User: What is the starting design, and how does it sit on its target?
The target, a phasin protein from Paraburkholderia: MANETTAPTMSLDVKEIVSQIDMAAGLFASAAQSFADLCAVFEAIRAAAPAGSLTARLAQLGINNCETGDSDFTEYSTDFSAYTESCSAALPNHSFRRLHSAEDSLQGGA
The starting design, an 88-residue minibinder: DEDEEIIELLEFLEDVLEFIFELIEERLANIVDDLEDVVDDDDDDDAEDVLDFVKEAVEFVYEKIEKEYEKLKAKVEYWLQRYREREE

Computed backbone of the complex, before any changes:
């Protein structure tokens, strides 16, 4: 029976746990940024490489792979950030039902 | 009741973090593998130097992400231990 009990006794742990979900979105964002950084390296190599050289082909392949990685992890980061915002909105109401919605989405995304 | 939901959330988060890290590791390895396949078809010294530089850059990225992953995993495991002990 916690209906008249103030939220403060449980809210610190829940806030920290929600921040860990947000840090997972941060991990996705760090991965996306790392692919963007690698992409910039490949773009610099392409700019310096003679046209039609093997080096130019390597750079283009690297750009293609890194753009895909950047895009995929950016999408994952966006989805997890939206999940974190839903968790933050639920905190004043002590509602954990929205956290299970993210679990369903990740499990169903084959 | 609320402790059980928190434990389930933490267990889910641990699984998600592991999945994320394994996916990142796979993508980084695939970049290197794809580049190696192209370089192996040719004996271009400039291309081999580029590949060596890229391998170092990929390793640096991997180590950075691994440290972030291990930090998050340790925090999740700490809270799992704390909440599981509360049920005893």

Advisor: The binder lays two helices against a largely helical, hydrophobic surface. Its first helix runs from L9 and L13, near target I21, through I20 and I24, near target F28 and F73, to L35, against target F42, L58 and L61. Binder R27 forms a salt bridge with target D72. The second helix returns past target I45 and L38, bringing binder W79 and Y83 to target I17. All structures and outcomes here are computed rather than measured, with each effect drawn from comparing predicted interfaces. Every step modifies the best design so far, called the incumbent.

User: What happens with V61S+W79V?

Advisor: It is a poorer predicted binder than the start. Binder V61 rests against target S34 and L38, which serine hardly reaches. Tryptophan at 79 spans target E16, I17 and Q20, whereas valine keeps only E16. Both changes remove nonpolar surface, a plausible cause.

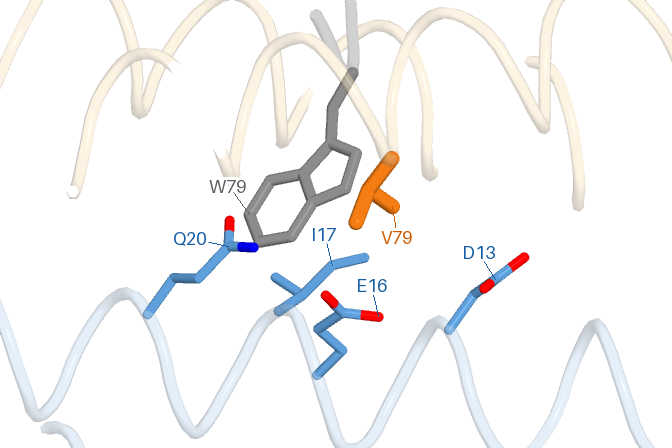
W79V beside target D13, E16, I17 and Q20, with the old side chain gray, the new one orange and target residues blue. Throughout, dashed lines are the polar contacts of just the one model drawn; the description keeps to bonds found in a majority of the models.

User: How does L23F+V54I compare?

Advisor: It scores below the start. Phenylalanine at 23 meets the same target F73 and Y76 as leucine, and isoleucine at 54 adds target I45 to F42. Elsewhere, binder L10 and Y83 lose target I17, so the added bulk may disturb the fit farther away.

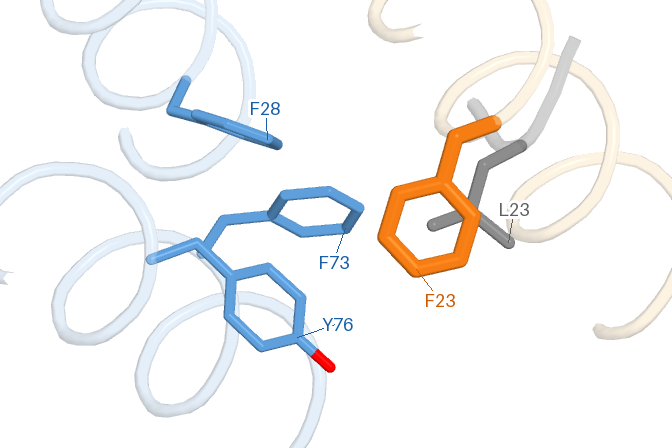
L23F with target F28, F73 and Y76.

User: And V61I+R86S?

Advisor: The calculation finds little difference, so the start remains the incumbent. Isoleucine at 61 keeps valine's contacts with target S34 and L38. Serine at 86 gives up the salt bridge to target D13, suggesting that this bridge matters little, unless the other change compensates.

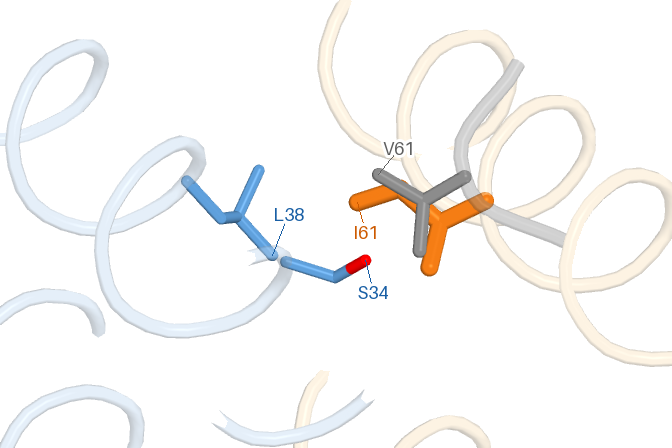
V61I next to target S34 and L38.

User: What about I20Q+I31V?

Advisor: This pair is favored by the calculation and becomes the incumbent. Glutamine at 20 keeps isoleucine's contact with target F28 and adds L27, perhaps because its longer side chain can lie along both. Valine at 31 retains target F42 but leaves F35 and N65. The gain cannot be assigned to either change alone.

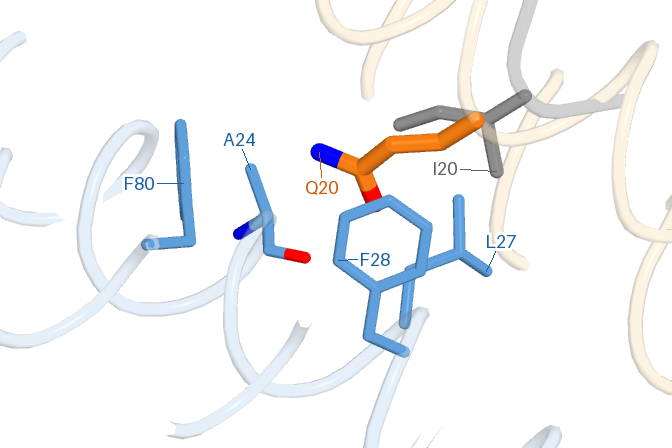
I20Q among target A24, L27, F28 and F80.

User: From there, what does I24A+E68K do?

Advisor: It scores far below the incumbent. Binder I24 nestles among target L27, F28, A31 and F73, while alanine reaches only F73. Lysine at 68 lies against target L27 and S30, but glutamate's hydrogen bond to S30 is gone. Lost packing, the lost bond or the reversed charge could each contribute.

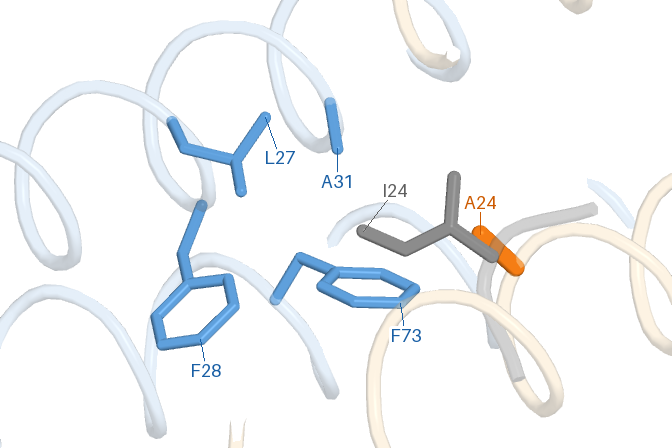
I24A with target L27, F28, A31 and F73.

User: How does R27N+L35T fare?

Advisor: The calculation strongly disfavors it. Binder R27 lies along target F35 and F73 and pairs with D72; the short, neutral asparagine keeps only F35. Binder L35 fits among target F42, L58 and L61, but threonine touches only L58. The step probably weakens a charge pair and a hydrophobic cluster together.

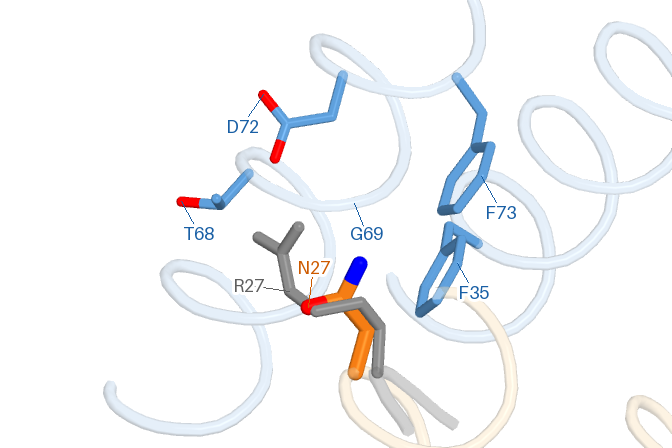
R27N near target F35, T68, G69, D72 and F73.

User: What comes of V38T+A57V?

Advisor: It scores about level with the incumbent, which stays. Threonine at 38, similar in shape to valine, holds target L58 but loses L54. Valine at 57 settles against target L38, which alanine only grazes. These effects may cancel, or both may be small.

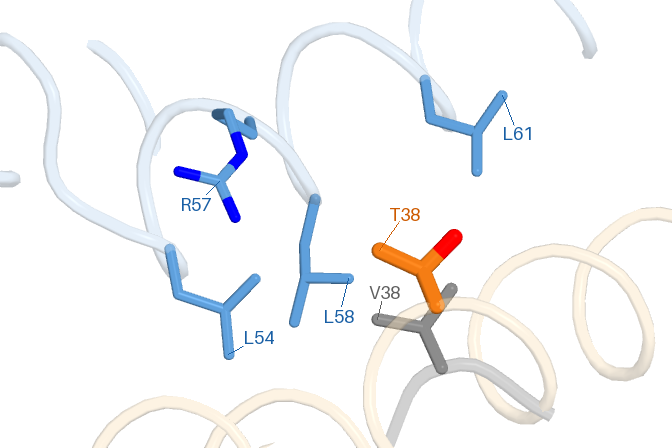
V38T beside target L54, R57, L58 and L61.

User: And E2K+W79R?

Advisor: The computed result is essentially unchanged, and neither change is kept. Binder E2 has no steady partner, whereas lysine reaches target M10. Arginine at 79 trades tryptophan's packing on target D13 and I17 for a salt bridge with E16, possibly an even exchange.

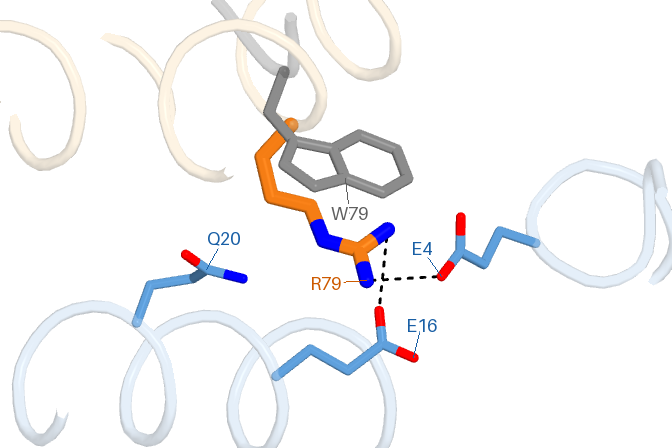
W79R with target E4, E16 and Q20, the old binder overlaid on the new pose.

User: What does L35V+A47R give?

Advisor: It underperforms the incumbent in silico. Valine at 35 keeps target F42 but loses L58 and L61. Binder A47 sits against target L54, while arginine finds no stable contact. Since threonine at 35 also sheds contacts, leucine's reach seems useful there.

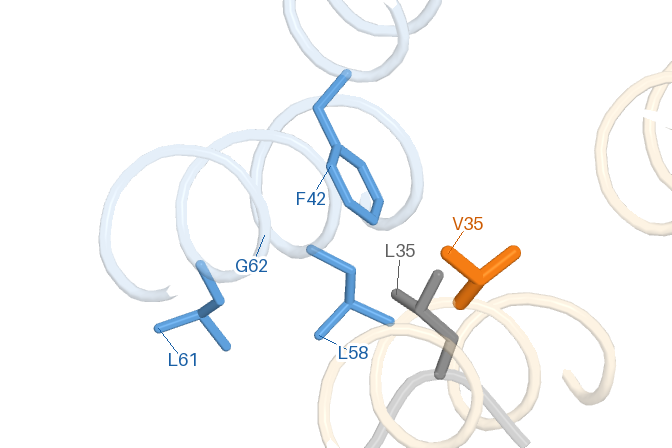
L35V among target F42, L58, L61 and G62.

User: What is the outcome of I24A+W79L?

Advisor: It is a much poorer predicted binder. Alanine at 24 again keeps only target F73, and leucine at 79 shifts from target D13 and I17 to E16 and Q20. Binder L13 also loses target I21. Shrinking both side chains may loosen the fit, though their shares are unresolved.

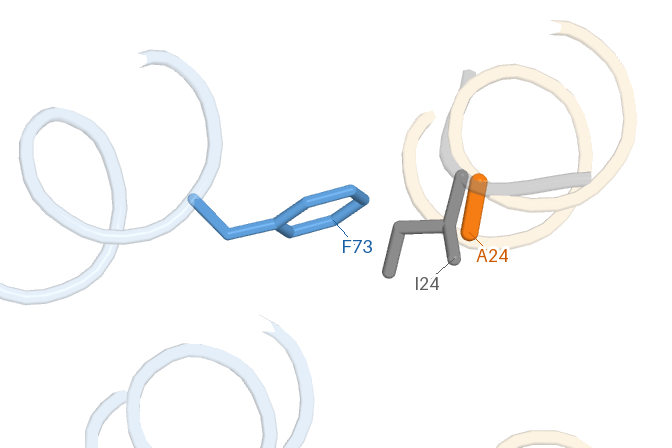
I24A beside target F73, with the old binder superimposed on the new pose.

User: How about V50D+K75T?

Advisor: This is computed to be highly unfavorable. Aspartate at 50 swaps valine's packing on target I45 for a hydrogen bond to T55. Threonine at 75 touches target Q20, as lysine does. A likely cost is placing a carboxylate by a nonpolar patch, where a hydrogen bond may not repay the loss of surrounding water.

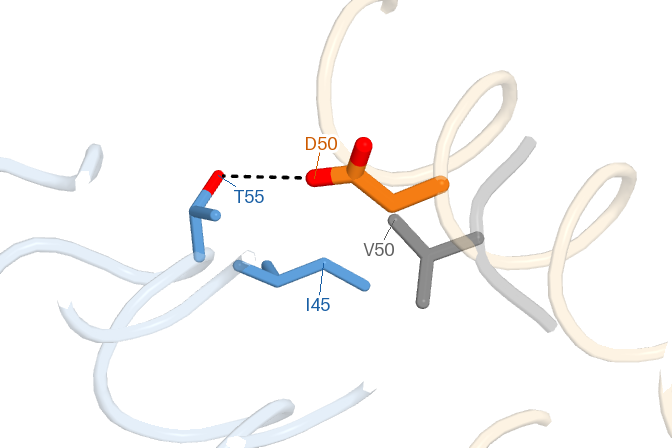
V50D with target I45 and T55.

User: What happens with I24A+L72E?

Advisor: It outperforms the incumbent in silico and takes its place, retaining I20Q+I31V. Alanine at 24 once more touches only target F73. Glutamate at 72 keeps leucine's contact with target M23 and adds L27. Elsewhere, binder V16 gains target F28, binder F19 gains target Y76, and binder K64 hydrogen-bonds to target S34, suggesting that the helices settle differently. The effect of I24A seems to depend on its partner, but L72E is not seen alone.

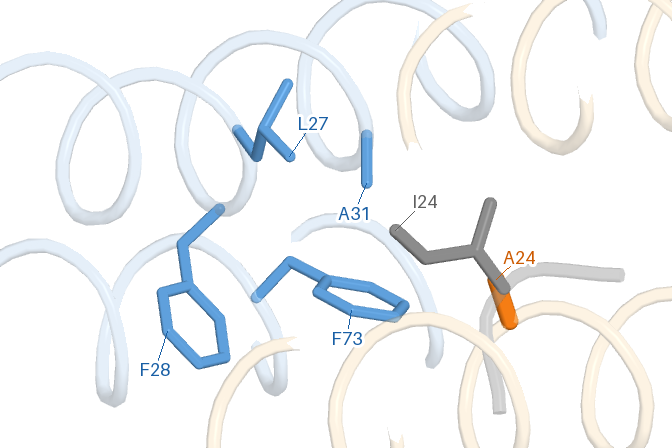
I24A surrounded by target L27, F28, A31 and F73.

User: On that design, what does E5I+K75R do?

Advisor: It scores below the new incumbent. Binder E5 leans on target F96, but isoleucine makes no lasting contact despite being hydrophobic. Arginine at 75 moves from target Q20 to M23. Binder F12 and F19 also lose target L106 and F28, respectively, so the cost may be spread out.

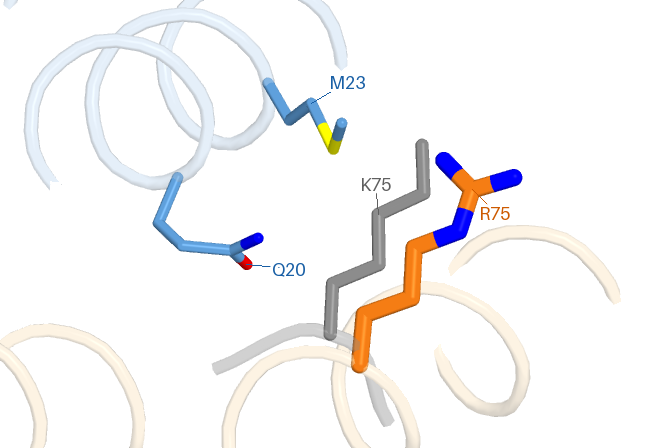
K75R near target Q20 and M23.

User: And D44L+F53Y?

Advisor: The pair is disfavored by the calculation. D44, in the binder's loop, touches target L54, and leucine loses that contact. Tyrosine at 53 keeps phenylalanine's partners, target V41 and I45, although binder V50 loses I45. Aspartate may help shape the loop, or the hydroxyl may suit this nonpolar patch poorly.

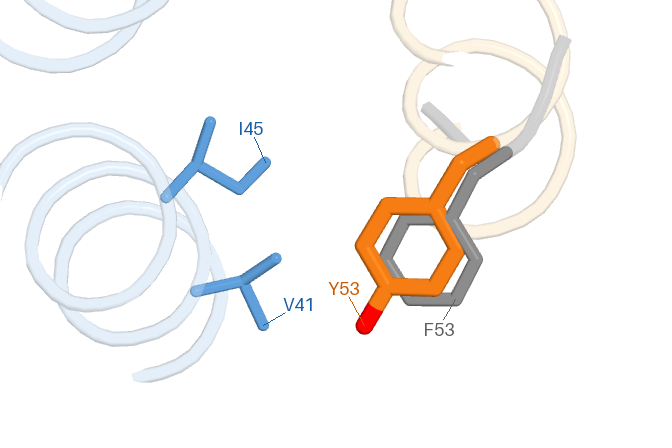
F53Y against target V41 and I45.

User: How does F19L+A24M compare?

Advisor: It is a poorer predicted binder. Binder F19 touches target F28, Y76 and G109, while leucine meets only Q107. Methionine at 24 adds target A31 and F35 to F73, but filling that space apparently does not make up for the lost ring and other lost contacts, including binder K64's hydrogen bond.

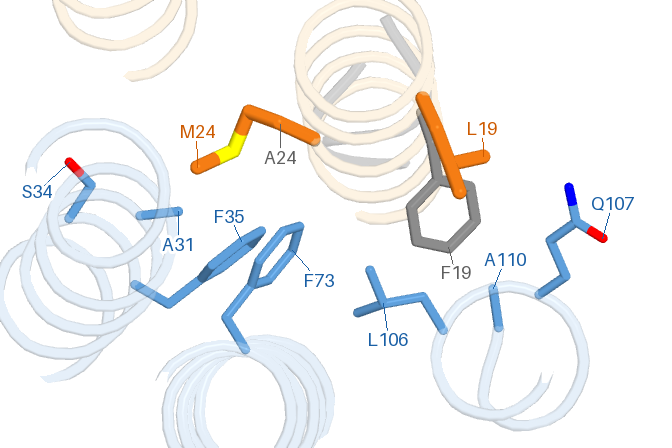
F19L+A24M with target A31, S34, F35, F73, L106, Q107 and A110.

User: What about F19H+W79K?

Advisor: This underperforms in silico. Histidine at 19, though aromatic, is smaller and more polar than phenylalanine and holds no steady contact. Lysine at 79 touches only target Q20, replacing tryptophan's coverage of D13, E16 and I17. Unlike arginine, it makes no compensating salt bridge.

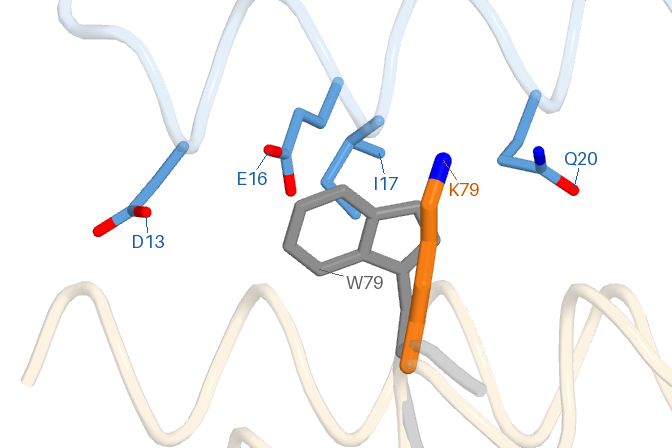
W79K beside target D13, E16, I17 and Q20.

User: What does D46G+Y83H give?

Advisor: It is computed to be unfavorable. Binder position 46 only brushes target T55 with either residue. Tyrosine at 83 rests on target D13 and I17, which histidine scarcely reaches. That lost packing could explain the result, though glycine also tends to destabilize helices.

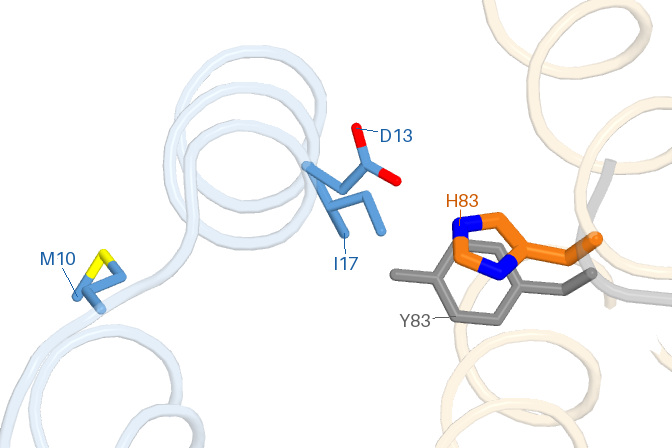
Y83H with target M10, D13 and I17.

User: And F19I+D44E?

Advisor: It scores far below the incumbent. Isoleucine at 19 keeps none of phenylalanine's contacts, and glutamate at 44 barely reaches target L54, on which aspartate rests. Binder F12 also loses target L106. The flat ring at 19 probably matters, but the contacts do not explain why this drop is so large.

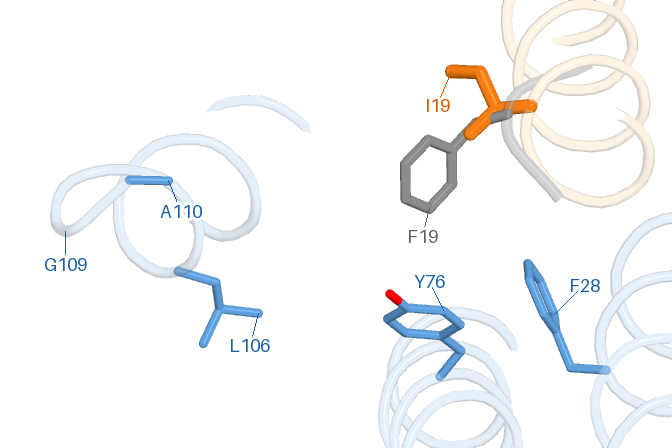
F19I near target F28, Y76, L106, G109 and A110.

User: Which design comes out best overall?

Advisor: The one carrying I20Q+I24A+I31V+L72E. It is a far better predicted binder than the start, and its modelled interface is confident.
Its sequence: DEDEEIIELLEFLEDVLEFQFELAEERLANVVDDLEDVVDDDDDDDAEDVLDFVKEAVEFVYEKIEKEYEKEKAKVEYWLQRYREREE

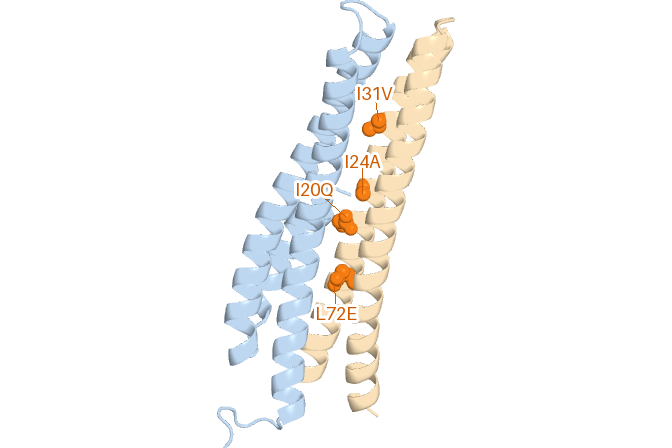
The whole final complex, with the target pale blue, the binder pale orange and side chains that differ from the start as orange spheres.

User: What does this target want from a binder?

Advisor: The predictions favor a long hydrophobic face with well-fitted side chains, although paired changes make each position's role an inference. On the binder's first helix, they favor phenylalanine at 19 against target F28 and Y76, arginine at 27 pairing with target D72, and leucine at 35 among target F42, L58 and L61. Binder L9, F12, L13 and V16 extend that face but are never varied.

On the second helix, they favor nonpolar V50 and F53 near target I45, valine or isoleucine at 61 against target L38, and glutamate at 68 bonding to target S30. Large rings at binder 79 and 83 suit target D13 and I17, though arginine at 79 appears tolerable when it pairs with target E16.

More hydrophobic bulk is not always favored. The best design has binder Q20 and E72 lying against target L27, with small residues at binder 24 and 31, and alanine at 24 is favored only alongside L72E. The predictions argue against shortening binder 27 or 35, replacing F19 or the loop's D44, and putting a charge at binder 50.